# An antibody Fv against a YCII-related domain-containing protein

One glutamate stands out on the target, a YCII-related domain-containing protein. It projects from a helix into the starting antibody, where loops from both chains surround it.

Target sequence: MWRHDVKTVVILTLKTGASGEALARLSAQETEAVWQGFATGCVRAAYGLLEGAGAVLELETATAEEAARYVDSLPYVAQGLLDVRRCALKPFSGFAMLTK

Starting design: VH: QVQLVQSGAEVKKPGSSVKVSCKASGGIFTKSLIHWVRQAPGQGLEWIGRILPLLDWTNYNQKFKGRATITADKSTSTAYMELSSLRSEDTAVYYCARKDYEDDEVSEYWGQGTLVTVSS VL: QIQLTQSPSSLSASVGDRVTITCSASSSSDLFYWYQQKPGKAPKAWIYYVSNLFSGVPSRFSGSGSGTDYTLTISSLQPEDFATYYCQQDYIDTVTFGGGTKVEIK

Co-folded model of the target and the binder:
């Protein structure tokens, strides 16, 4: 039995009334935490929202709990600056119909 | 050392728009918090809004929401403030101010100001 | 809605005097700043986070406060201190300036 990593999409949006100074003060630590996520292979992609204050992360972890722990450790999340939505994903099953 | 150089004075007609630039040299522009503040003749200071260029995040004084647009160009280290639907009451010196954070300390720098005159 | 009431609006003092300027806020925040401005010049950042002096600010200046009441004190006024002083508070998502206090030579 071989291991099956969990893919999670995480949508992070700025809470109403979040402190602009806190965002500025913690920005380097937040960026470093996301970079360390790339280095460990946990973070596979990171994007900013085109409109509105927020970001999207694509994570791959052994368990959904591991993804949640990583997100909860992000400086902006830990300081209560962001709303977090996590979507654990499975492969798109519709592609199976494309084989003979 | 950090310096902020603003665009030159402007004379505008009511109903038009103005866009003031603020070019930063020195420091790390993207991690700074850039404020826009104005001062009408003989009056006090009034906050317009701010931008964090790293995240492209903006925050406005409610009085100016809908009329003010603050942007930044990271490649040129330049912040902009555009004010639309100008009125004579918008005649003021417009300043940019930059806050940099290092550990528990704050550094703050101000541009020289840009006089915008709105006359009929 | 944040309001900062700064008093007095002006004062006259002599070199060597102790000067106190007050600022009353409608809300409490440690993100509280003081600025000095001379005629025809941009403001200069003077005090951050209630009581910390910006680099180059003389030690005769001090800031204090808690809750909604904040003060700027000059222990012994010098000729270069004649200016207008503004308080500023950053509360949640709003930045507000006080109306200013003009310190003039007596």
């Amino acid at each position: 039995m071989w291991r099956h990593d969990v893919k999670t999409v995480v949508i992070l949006t700025l809470k109403t009334g979040a402190s602009g100074e806190a965002l500025a003060r913690l920005s380097a630590q937040e960026t470093e935490a996301v970079w360390q996520g790339f280095a460990t292979g946990c973070v596979r992609a990171a994007y900013g929202l085109l409109e509105g204050a927020g970001a999207v992360l694509e994570l791959e972890t052994a368990t959904a709990e591991e993804a949640a722990r990583y997100v909860d450790s992000l400086p902006y999340v830990a300081q209560g600056l962001l709303d977090v939505r996590r979507c654990a994903l499975k492969p798109f099953s519709g592609f199976a119909m494309l084989t003979k | 050392q950090v310096q902020l150089v603003q665009s030159g004075a402007e004379v505008k007609k009511p109903g038009s728009s103005v866009k003031v630039s603020c070019k930063a040299s020195g420091g790390i522009f993207t991690k700074s918090l850039i404020h826009w503040v104005r001062q009408a003749p003989g009056q006090g200071l009034e906050w317009i809004g701010r931008i964090l260029p790293l995240l492209d995040w903006t925050n406005y004084n409610q009085k100016f929401k809908g009329r003010a647009t603050i942007t930044a160009d990271k490649s040129t280290s330049t912040a902009y403030m555009e004010l639309s639907s100008l009125r004579s009451e918008d005649t003021a010196v417009y300043y940019c101010a930059r806050k940099d954070y290092e550990d528990d300390e704050v550094s703050e720098y101000w541009g020289q100001g840009t006089l915008v005159t709105v006359s009929s | 809605q944040i309001q900062l009431t700064q008093s007095p609006s002006s004062l006259s003092a002599s070199v060597g005097d102790r000067v106190t300027i007050t600022c009353s806020a409608s809300s409490s925040s440690d993100l509280f700043y003081w600025y000095q401005q001379k005629p025809g010049k941009a403001p200069k950042a003077w005090i951050y986070y209630v009581s910390n002096l910006f680099s180059g600010v003389p030690s005769r200046f001090s800031g204090s406060g808690s809750g909604t009441d904040y003060t700027l004190t000059i222990s012994s006024l010098q000729p270069e201190d004649f200016a207008t002083y503004y308080c500023q508070q950053d509360y949640i998502d709003t930045v507000t300036f006080g109306g200013g206090t003009k310190v003039e030579i007596k």

Nothing here is measured: the structures are predicted, and every binding outcome is inferred from them. Binder residues carry HC (heavy chain) or LC (light chain) and are numbered sequentially along each chain; residues without a prefix belong to the target.

At the start, that glutamate, E21, forms a salt bridge with HC K99 and hydrogen bonds with HC Y101, LC Y33 and LC Y49. Each variant makes its swaps on the best design so far.

## HC L33T

Q: HC L33, in CDR-H1, rests against E21 and A24. In which direction does a swap to threonine push binding?

A: Downward, in the prediction. Threonine only grazes A24, and E21 loses its bonds to HC K99 and HC Y101. Leucine's bulk may help hold that polar network in place.

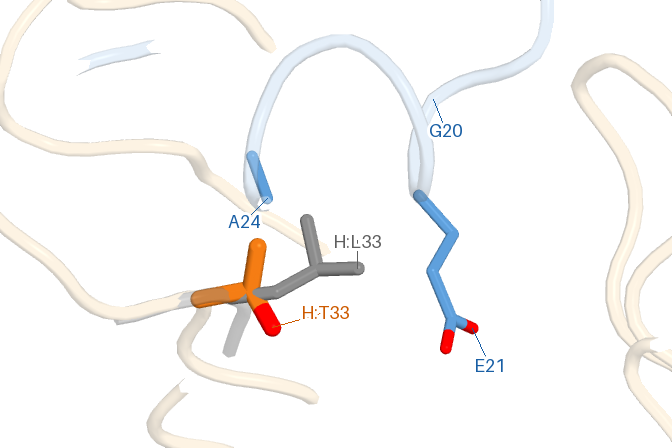
HC L33T beside target G20, E21 and A24, with the old side chain gray, the new one orange and target residues blue. In every panel, a dashed line is a polar contact in that particular model; only those that persist from model to model count as bonds in the text.

## LC Y49H

Q: LC Y49, in CDR-L2, hydrogen-bonds to E21. Does histidine here make the association less stable?

A: No, the predicted association becomes more stable, and the swap is carried forward. Histidine keeps the bond to E21 while the pose shifts, letting HC W57 hydrogen-bond to the G54 backbone. The shorter side chain may allow this new seating.

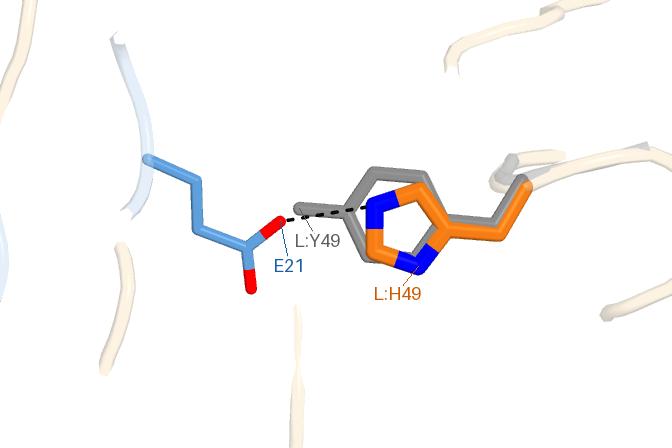
LC Y49H beside target E21, with the old binder laid onto the new pose.

## HC L33I/LC I92P

Q: HC L33 now touches G20, and LC I92, in CDR-L3, lies against L14, A18, G20 and L23. Do isoleucine and proline, respectively, move affinity up or down?

A: Far down, as modelled. The pose shifts, with HC I33 reaching G20 and A24 but LC P92 resting only on G17. Lost nonpolar contact in CDR-L3 is a plausible cause, though neither swap is tested alone.

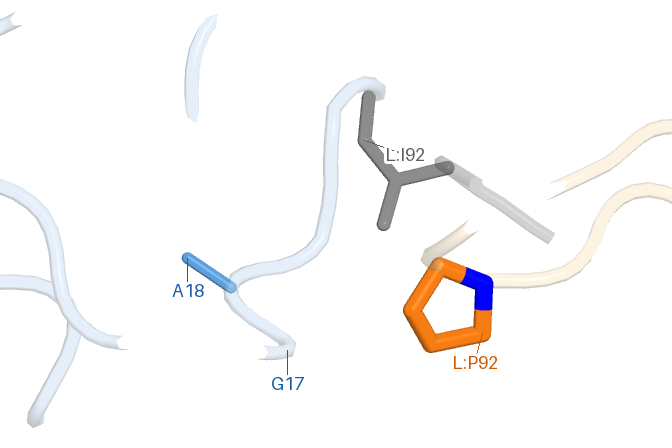
LC I92P beside target G17 and A18, with the old binder laid onto the new pose.

## HC L52Y/HC Y101D

Q: HC L52, in CDR-H2, touches A24, while HC Y101, in CDR-H3, covers E21, A24 and R25. With tyrosine and aspartate in their places, does the binder hold on as well?

A: No, it is predicted to hold on far less well, and no reliable pose emerges. Tyrosine might crowd the helix and aspartate might repel E21, but there are no dependable contacts to check.

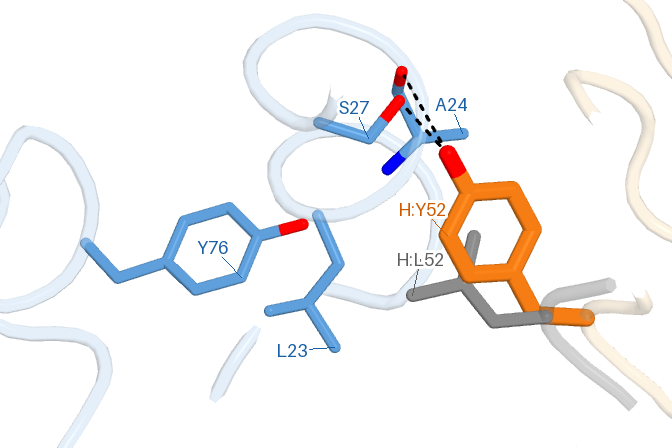
HC L52Y beside target L23, A24, S27 and Y76.

## HC L54I/HC Y101I

Q: HC L54, in CDR-H2, leans on S27, and HC Y101 spans E21, A24 and R25. Which way does isoleucine at both positions push binding?

A: Predicted binding goes down. Both isoleucines keep those neighbors, but the backbone hydrogen bonds linking HC D103 and HC E105 to R25 disappear, as does the bond to G54. Branching near the backbone may fit less well at either position.

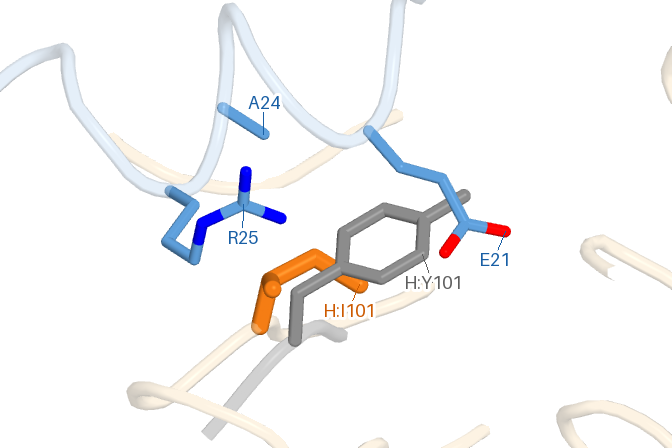
HC Y101I beside target E21, A24 and R25.

## HC W57M

Q: HC W57, in CDR-H2, lies against A53, G54, Y76 and L82 and hydrogen-bonds to the G54 backbone. Does methionine destabilize the association?

A: Yes, the computed association is much less stable. The pose shifts, and methionine merely brushes L14, G20, L23 and A53. A flexible chain probably cannot replace the broad indole ring, and it lacks the ring's hydrogen-bond donor.

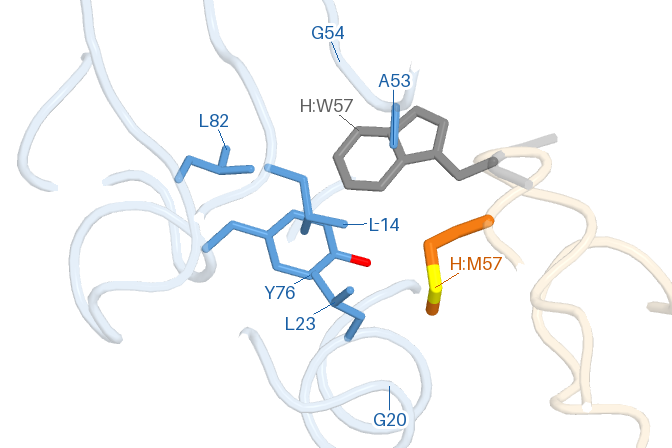
HC W57M among target L14, G20, L23, A53, G54, Y76 and L82.

## HC N59G

Q: HC N59, in CDR-H2, makes only faint contact with L14. Would you expect glycine to move affinity up or down?

A: Down, by prediction. Glycine has no lasting target contact, the pose shifts, and hydrogen bonds to G54 and R25 are lost. The effect may be indirect, with glycine loosening the segment that carries HC W57.

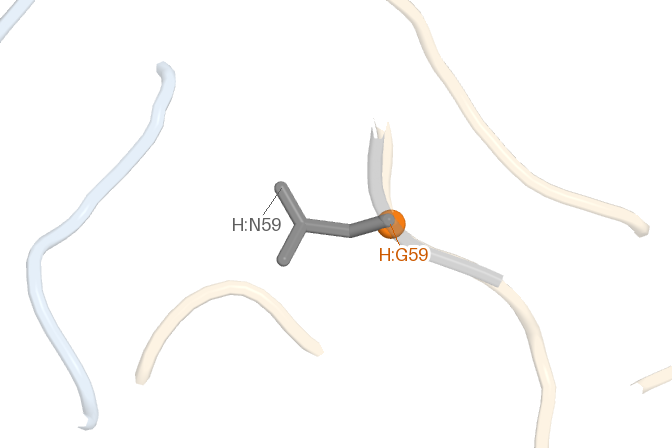
HC N59G, with the old binder laid onto the new pose and no target residue near enough to draw.

## HC Y101H

Q: HC Y101 lies across E21, A24 and R25. Does a histidine variant hold onto the target as well as before?

A: No, its predicted hold is far weaker. Histidine retains only E21, and HC D103 and HC E105 lose their bonds to R25. The larger tyrosine ring seems better suited to covering the helix and positioning CDR-H3.

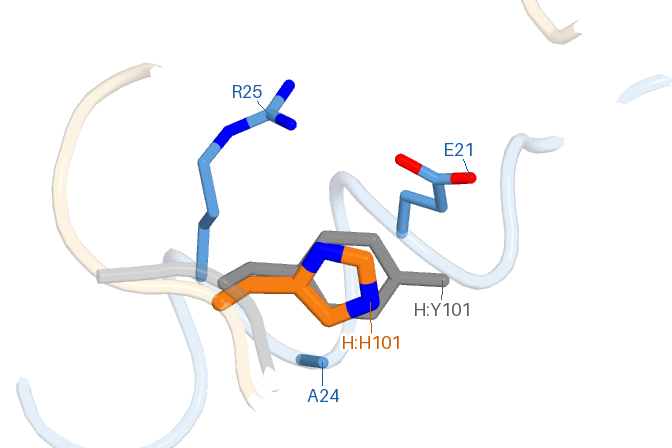
HC Y101H beside target E21, A24 and R25.

## HC W57L

Q: HC W57 bonds to the G54 backbone and also touches A53, Y76 and L82. In which direction does leucine push binding?

A: Sharply downward, in the model. In a shifted pose, leucine reaches only L14, and the backbone bonds with R25 are lost. Together with methionine, this suggests that the position needs tryptophan's size and shape as well as its nonpolar character.

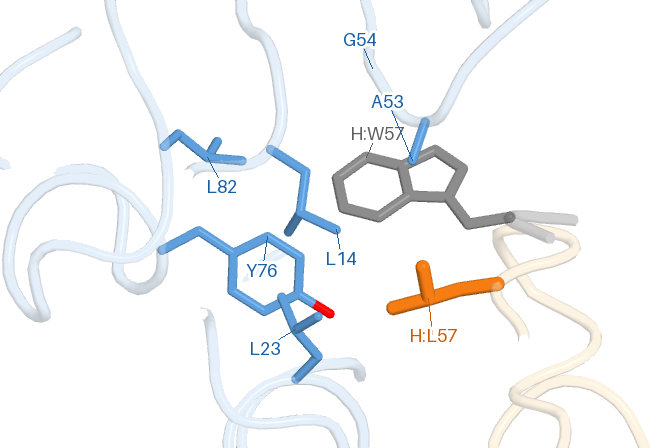
HC W57L among target L14, L23, A53, G54, Y76 and L82.

## HC L52Q

Q: HC L52 sits against A24. Does glutamine make the association less stable?

A: Yes, it is predicted to be far less stable. No trustworthy pose is found, so contacts cannot explain the result. A polar amide is probably a poor partner for alanine's methyl group.

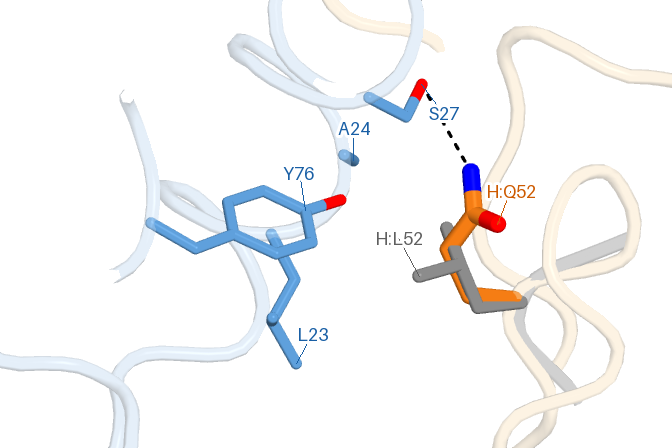
HC L52Q beside target L23, A24, S27 and Y76.

## HC T30S/HC L52N

Q: HC T30, in CDR-H1, makes a backbone hydrogen bond with S27, and HC L52 touches A24. Do serine and asparagine, respectively, send affinity up or down?

A: Predicted affinity falls steeply. Both new residues only skim the target, and the bond to S27 is gone. The swaps are not separated, but the result fits a preference for leucine at HC 52.

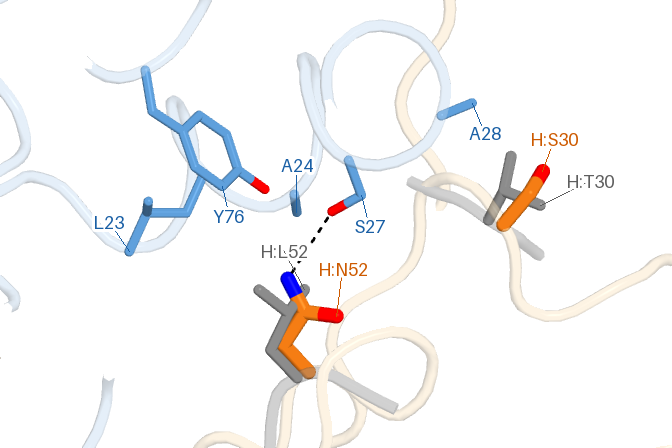
HC T30S/HC L52N beside target L23, A24, S27, A28 and Y76.

## HC L33G/HC D103E

Q: HC L33 touches G20, and HC D103, in CDR-H3, makes a backbone hydrogen bond with R25. With glycine and glutamate there, does the binder hold on as well?

A: No, the modelled hold is much weaker. Glycine makes no stable contact, glutamate only brushes R25, and the G54 bond is lost. Either removing leucine's bulk or lengthening the acid could be responsible.

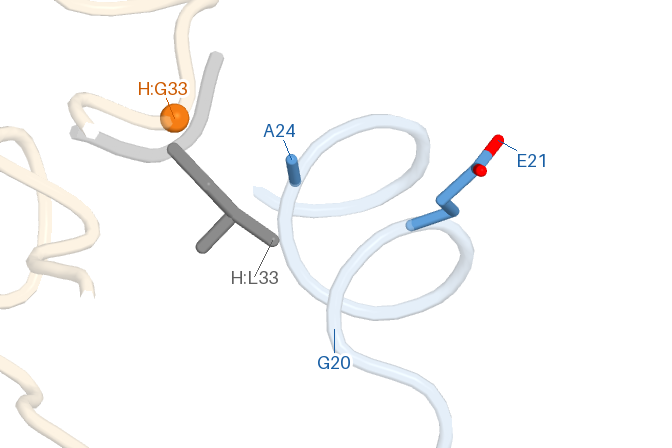
HC L33G beside target G20, E21 and A24.

## HC E105Y/LC D93T

Q: HC E105, in CDR-H3, makes a backbone hydrogen bond with R25, while LC D93, in CDR-L3, grazes T16 and G17. Which way do tyrosine and threonine, respectively, push binding?

A: Downward, as computed. Tyrosine keeps just a light touch on R25, and threonine skims K15, T16 and A18. LC I92 also leaves A18 and G20. The variant appears to trade firm contacts for glancing ones.

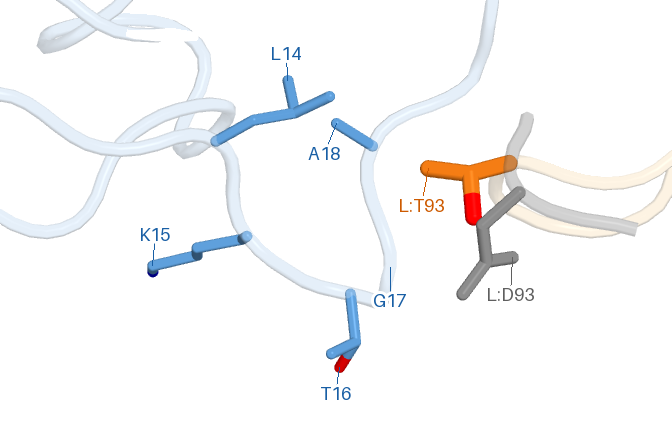
LC D93T beside target L14, K15, T16, G17 and A18.

## HC K31D/LC H49K

Q: HC K31, in CDR-H1, lightly touches A24 and R25, and LC H49 hydrogen-bonds to E21. Do aspartate and lysine, respectively, destabilize the association?

A: Yes, greatly, according to the prediction. In a shifted pose, HC D31 gains hydrogen bonds to S27 and contact with A28, but LC K49 fails to engage E21 despite its opposite charge. That loss, with the loss of the G54 bond, may outweigh the gains.

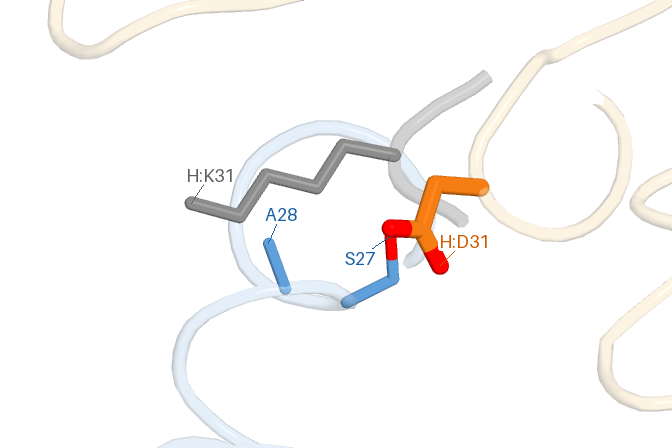
HC K31D beside target S27 and A28, with the old binder laid onto the new pose.

## HC L54G/LC D93T

Q: HC L54 rests on S27, and LC D93 brushes T16 and G17. Would you expect glycine and threonine there to move affinity up or down?

A: Far down, in the prediction. Glycine gives up S27, threonine scarcely reaches A18, and the G54 bond disappears. Removing leucine probably leaves a gap, though its share of the loss is not isolated.

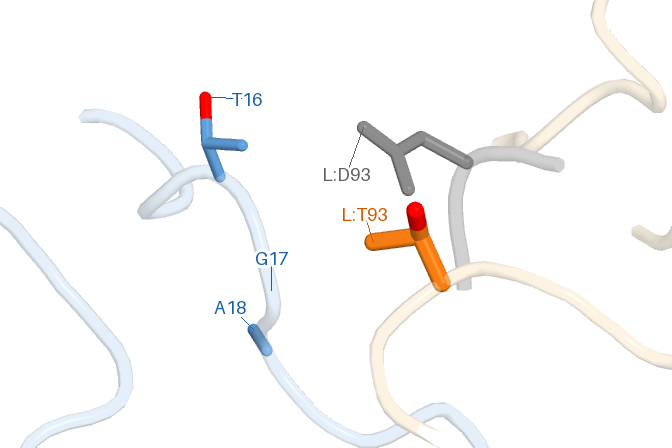
LC D93T beside target T16, G17 and A18.

## HC D104L

Q: HC D104, in CDR-H3, has a glancing contact with R25. Does a leucine variant hold on as well as before?

A: No, it is expected to hold on less well. The contacts are unchanged and do not explain why. One possibility is the loss of longer-range attraction between aspartate and the positive R25.

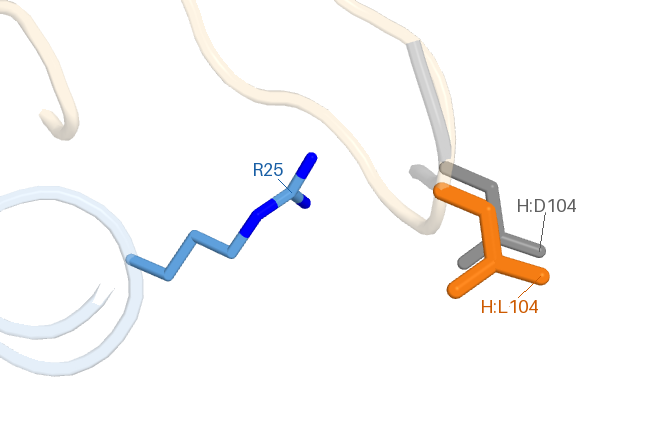
HC D104L beside target R25.

## HC K31H/LC D93N

Q: HC K31 grazes A24 and R25, and LC D93 grazes T16 and G17. In which direction do histidine and asparagine, respectively, push binding?

A: Upward, by prediction, and both swaps are carried forward. HC H31 lies against S27 and hydrogen-bonds to target T31. LC N93 touches S19 and bonds to the backbone of A18 and G20. The pose shifts, giving up the G54 bond and bringing HC L52 and HC L55 onto L23. Both new residues have uncharged forms that can donate and accept hydrogen bonds, so either or both may account for the gain.

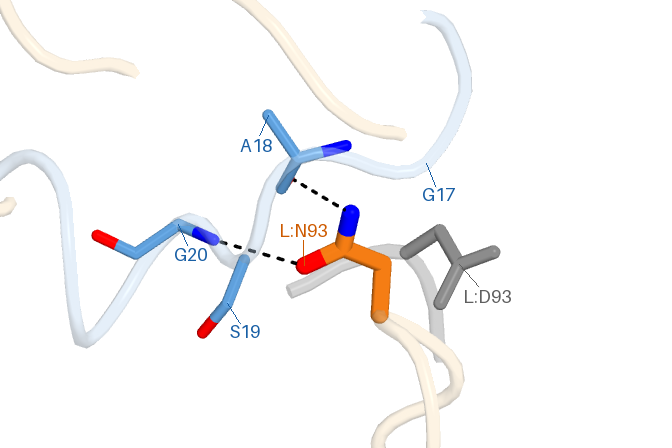
LC D93N beside target G17, A18, S19 and G20, with the old binder laid onto the new pose.

## LC N93V

Q: LC N93 bonds to the backbone of A18 and G20 and rests on S19. Does valine make the association less stable?

A: Yes, the predicted association is far less stable. Valine touches only G17, and a regained bond between LC H49 and E21 does not compensate. Valine's side chain cannot hydrogen-bond, which suggests that the amide's grip on the loop matters.

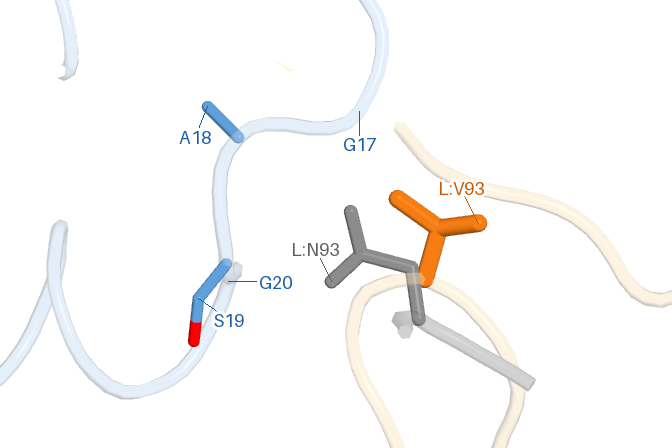
LC N93V beside target G17, A18, S19 and G20.

## The final design and what the target wants

The best design overall is HC K31H/LC Y49H/LC D93N. It is predicted to bind far better than the start, with a confidently modelled interface.

Final design: VH: QVQLVQSGAEVKKPGSSVKVSCKASGGIFTHSLIHWVRQAPGQGLEWIGRILPLLDWTNYNQKFKGRATITADKSTSTAYMELSSLRSEDTAVYYCARKDYEDDEVSEYWGQGTLVTVSS VL: QIQLTQSPSSLSASVGDRVTITCSASSSSDLFYWYQQKPGKAPKAWIYHVSNLFSGVPSRFSGSGSGTDYTLTISSLQPEDFATYYCQQDYINTVTFGGGTKVEIK

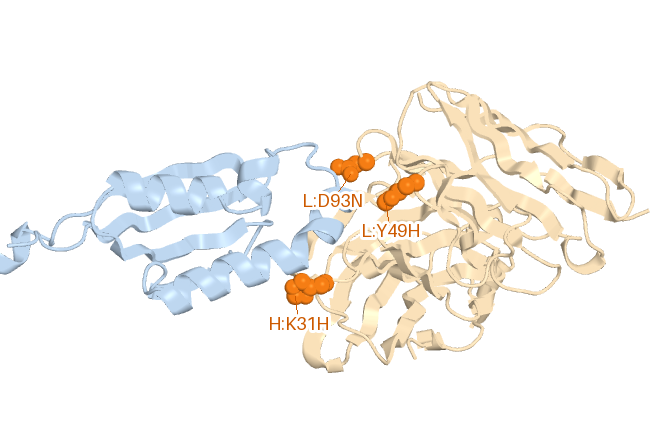
The whole final complex, with the target pale blue, the binder pale orange and side chains that differ from the start as orange spheres.

The predictions favor nonpolar cover for the helix face at L23, A24 and S27, supplied by leucines at HC 33, 52, 54 and 55. They also favor large aromatics: HC W57 against L14, G20, L23 and A53, and HC Y101 across E21, A24 and R25.

E21 takes polar partners, with a salt bridge from HC K99 and hydrogen bonds from HC Y101 and LC Y33. The like-charged LC D90 remains nearby, untested. Histidine is favored over tyrosine at LC 49, although its bond to E21 is absent from the final pose. At the edges, the predictions favor hydrogen-bonding side chains: asparagine at LC 93 for the backbone of A18 and G20, together with histidine at HC 31 for target T31.

The predictions argue against shrinking the aromatics, putting polar or bulkier residues at HC 52, introducing glycine into CDR-H1 or CDR-H2, removing the negative charge at HC 104, and placing valine at LC 93.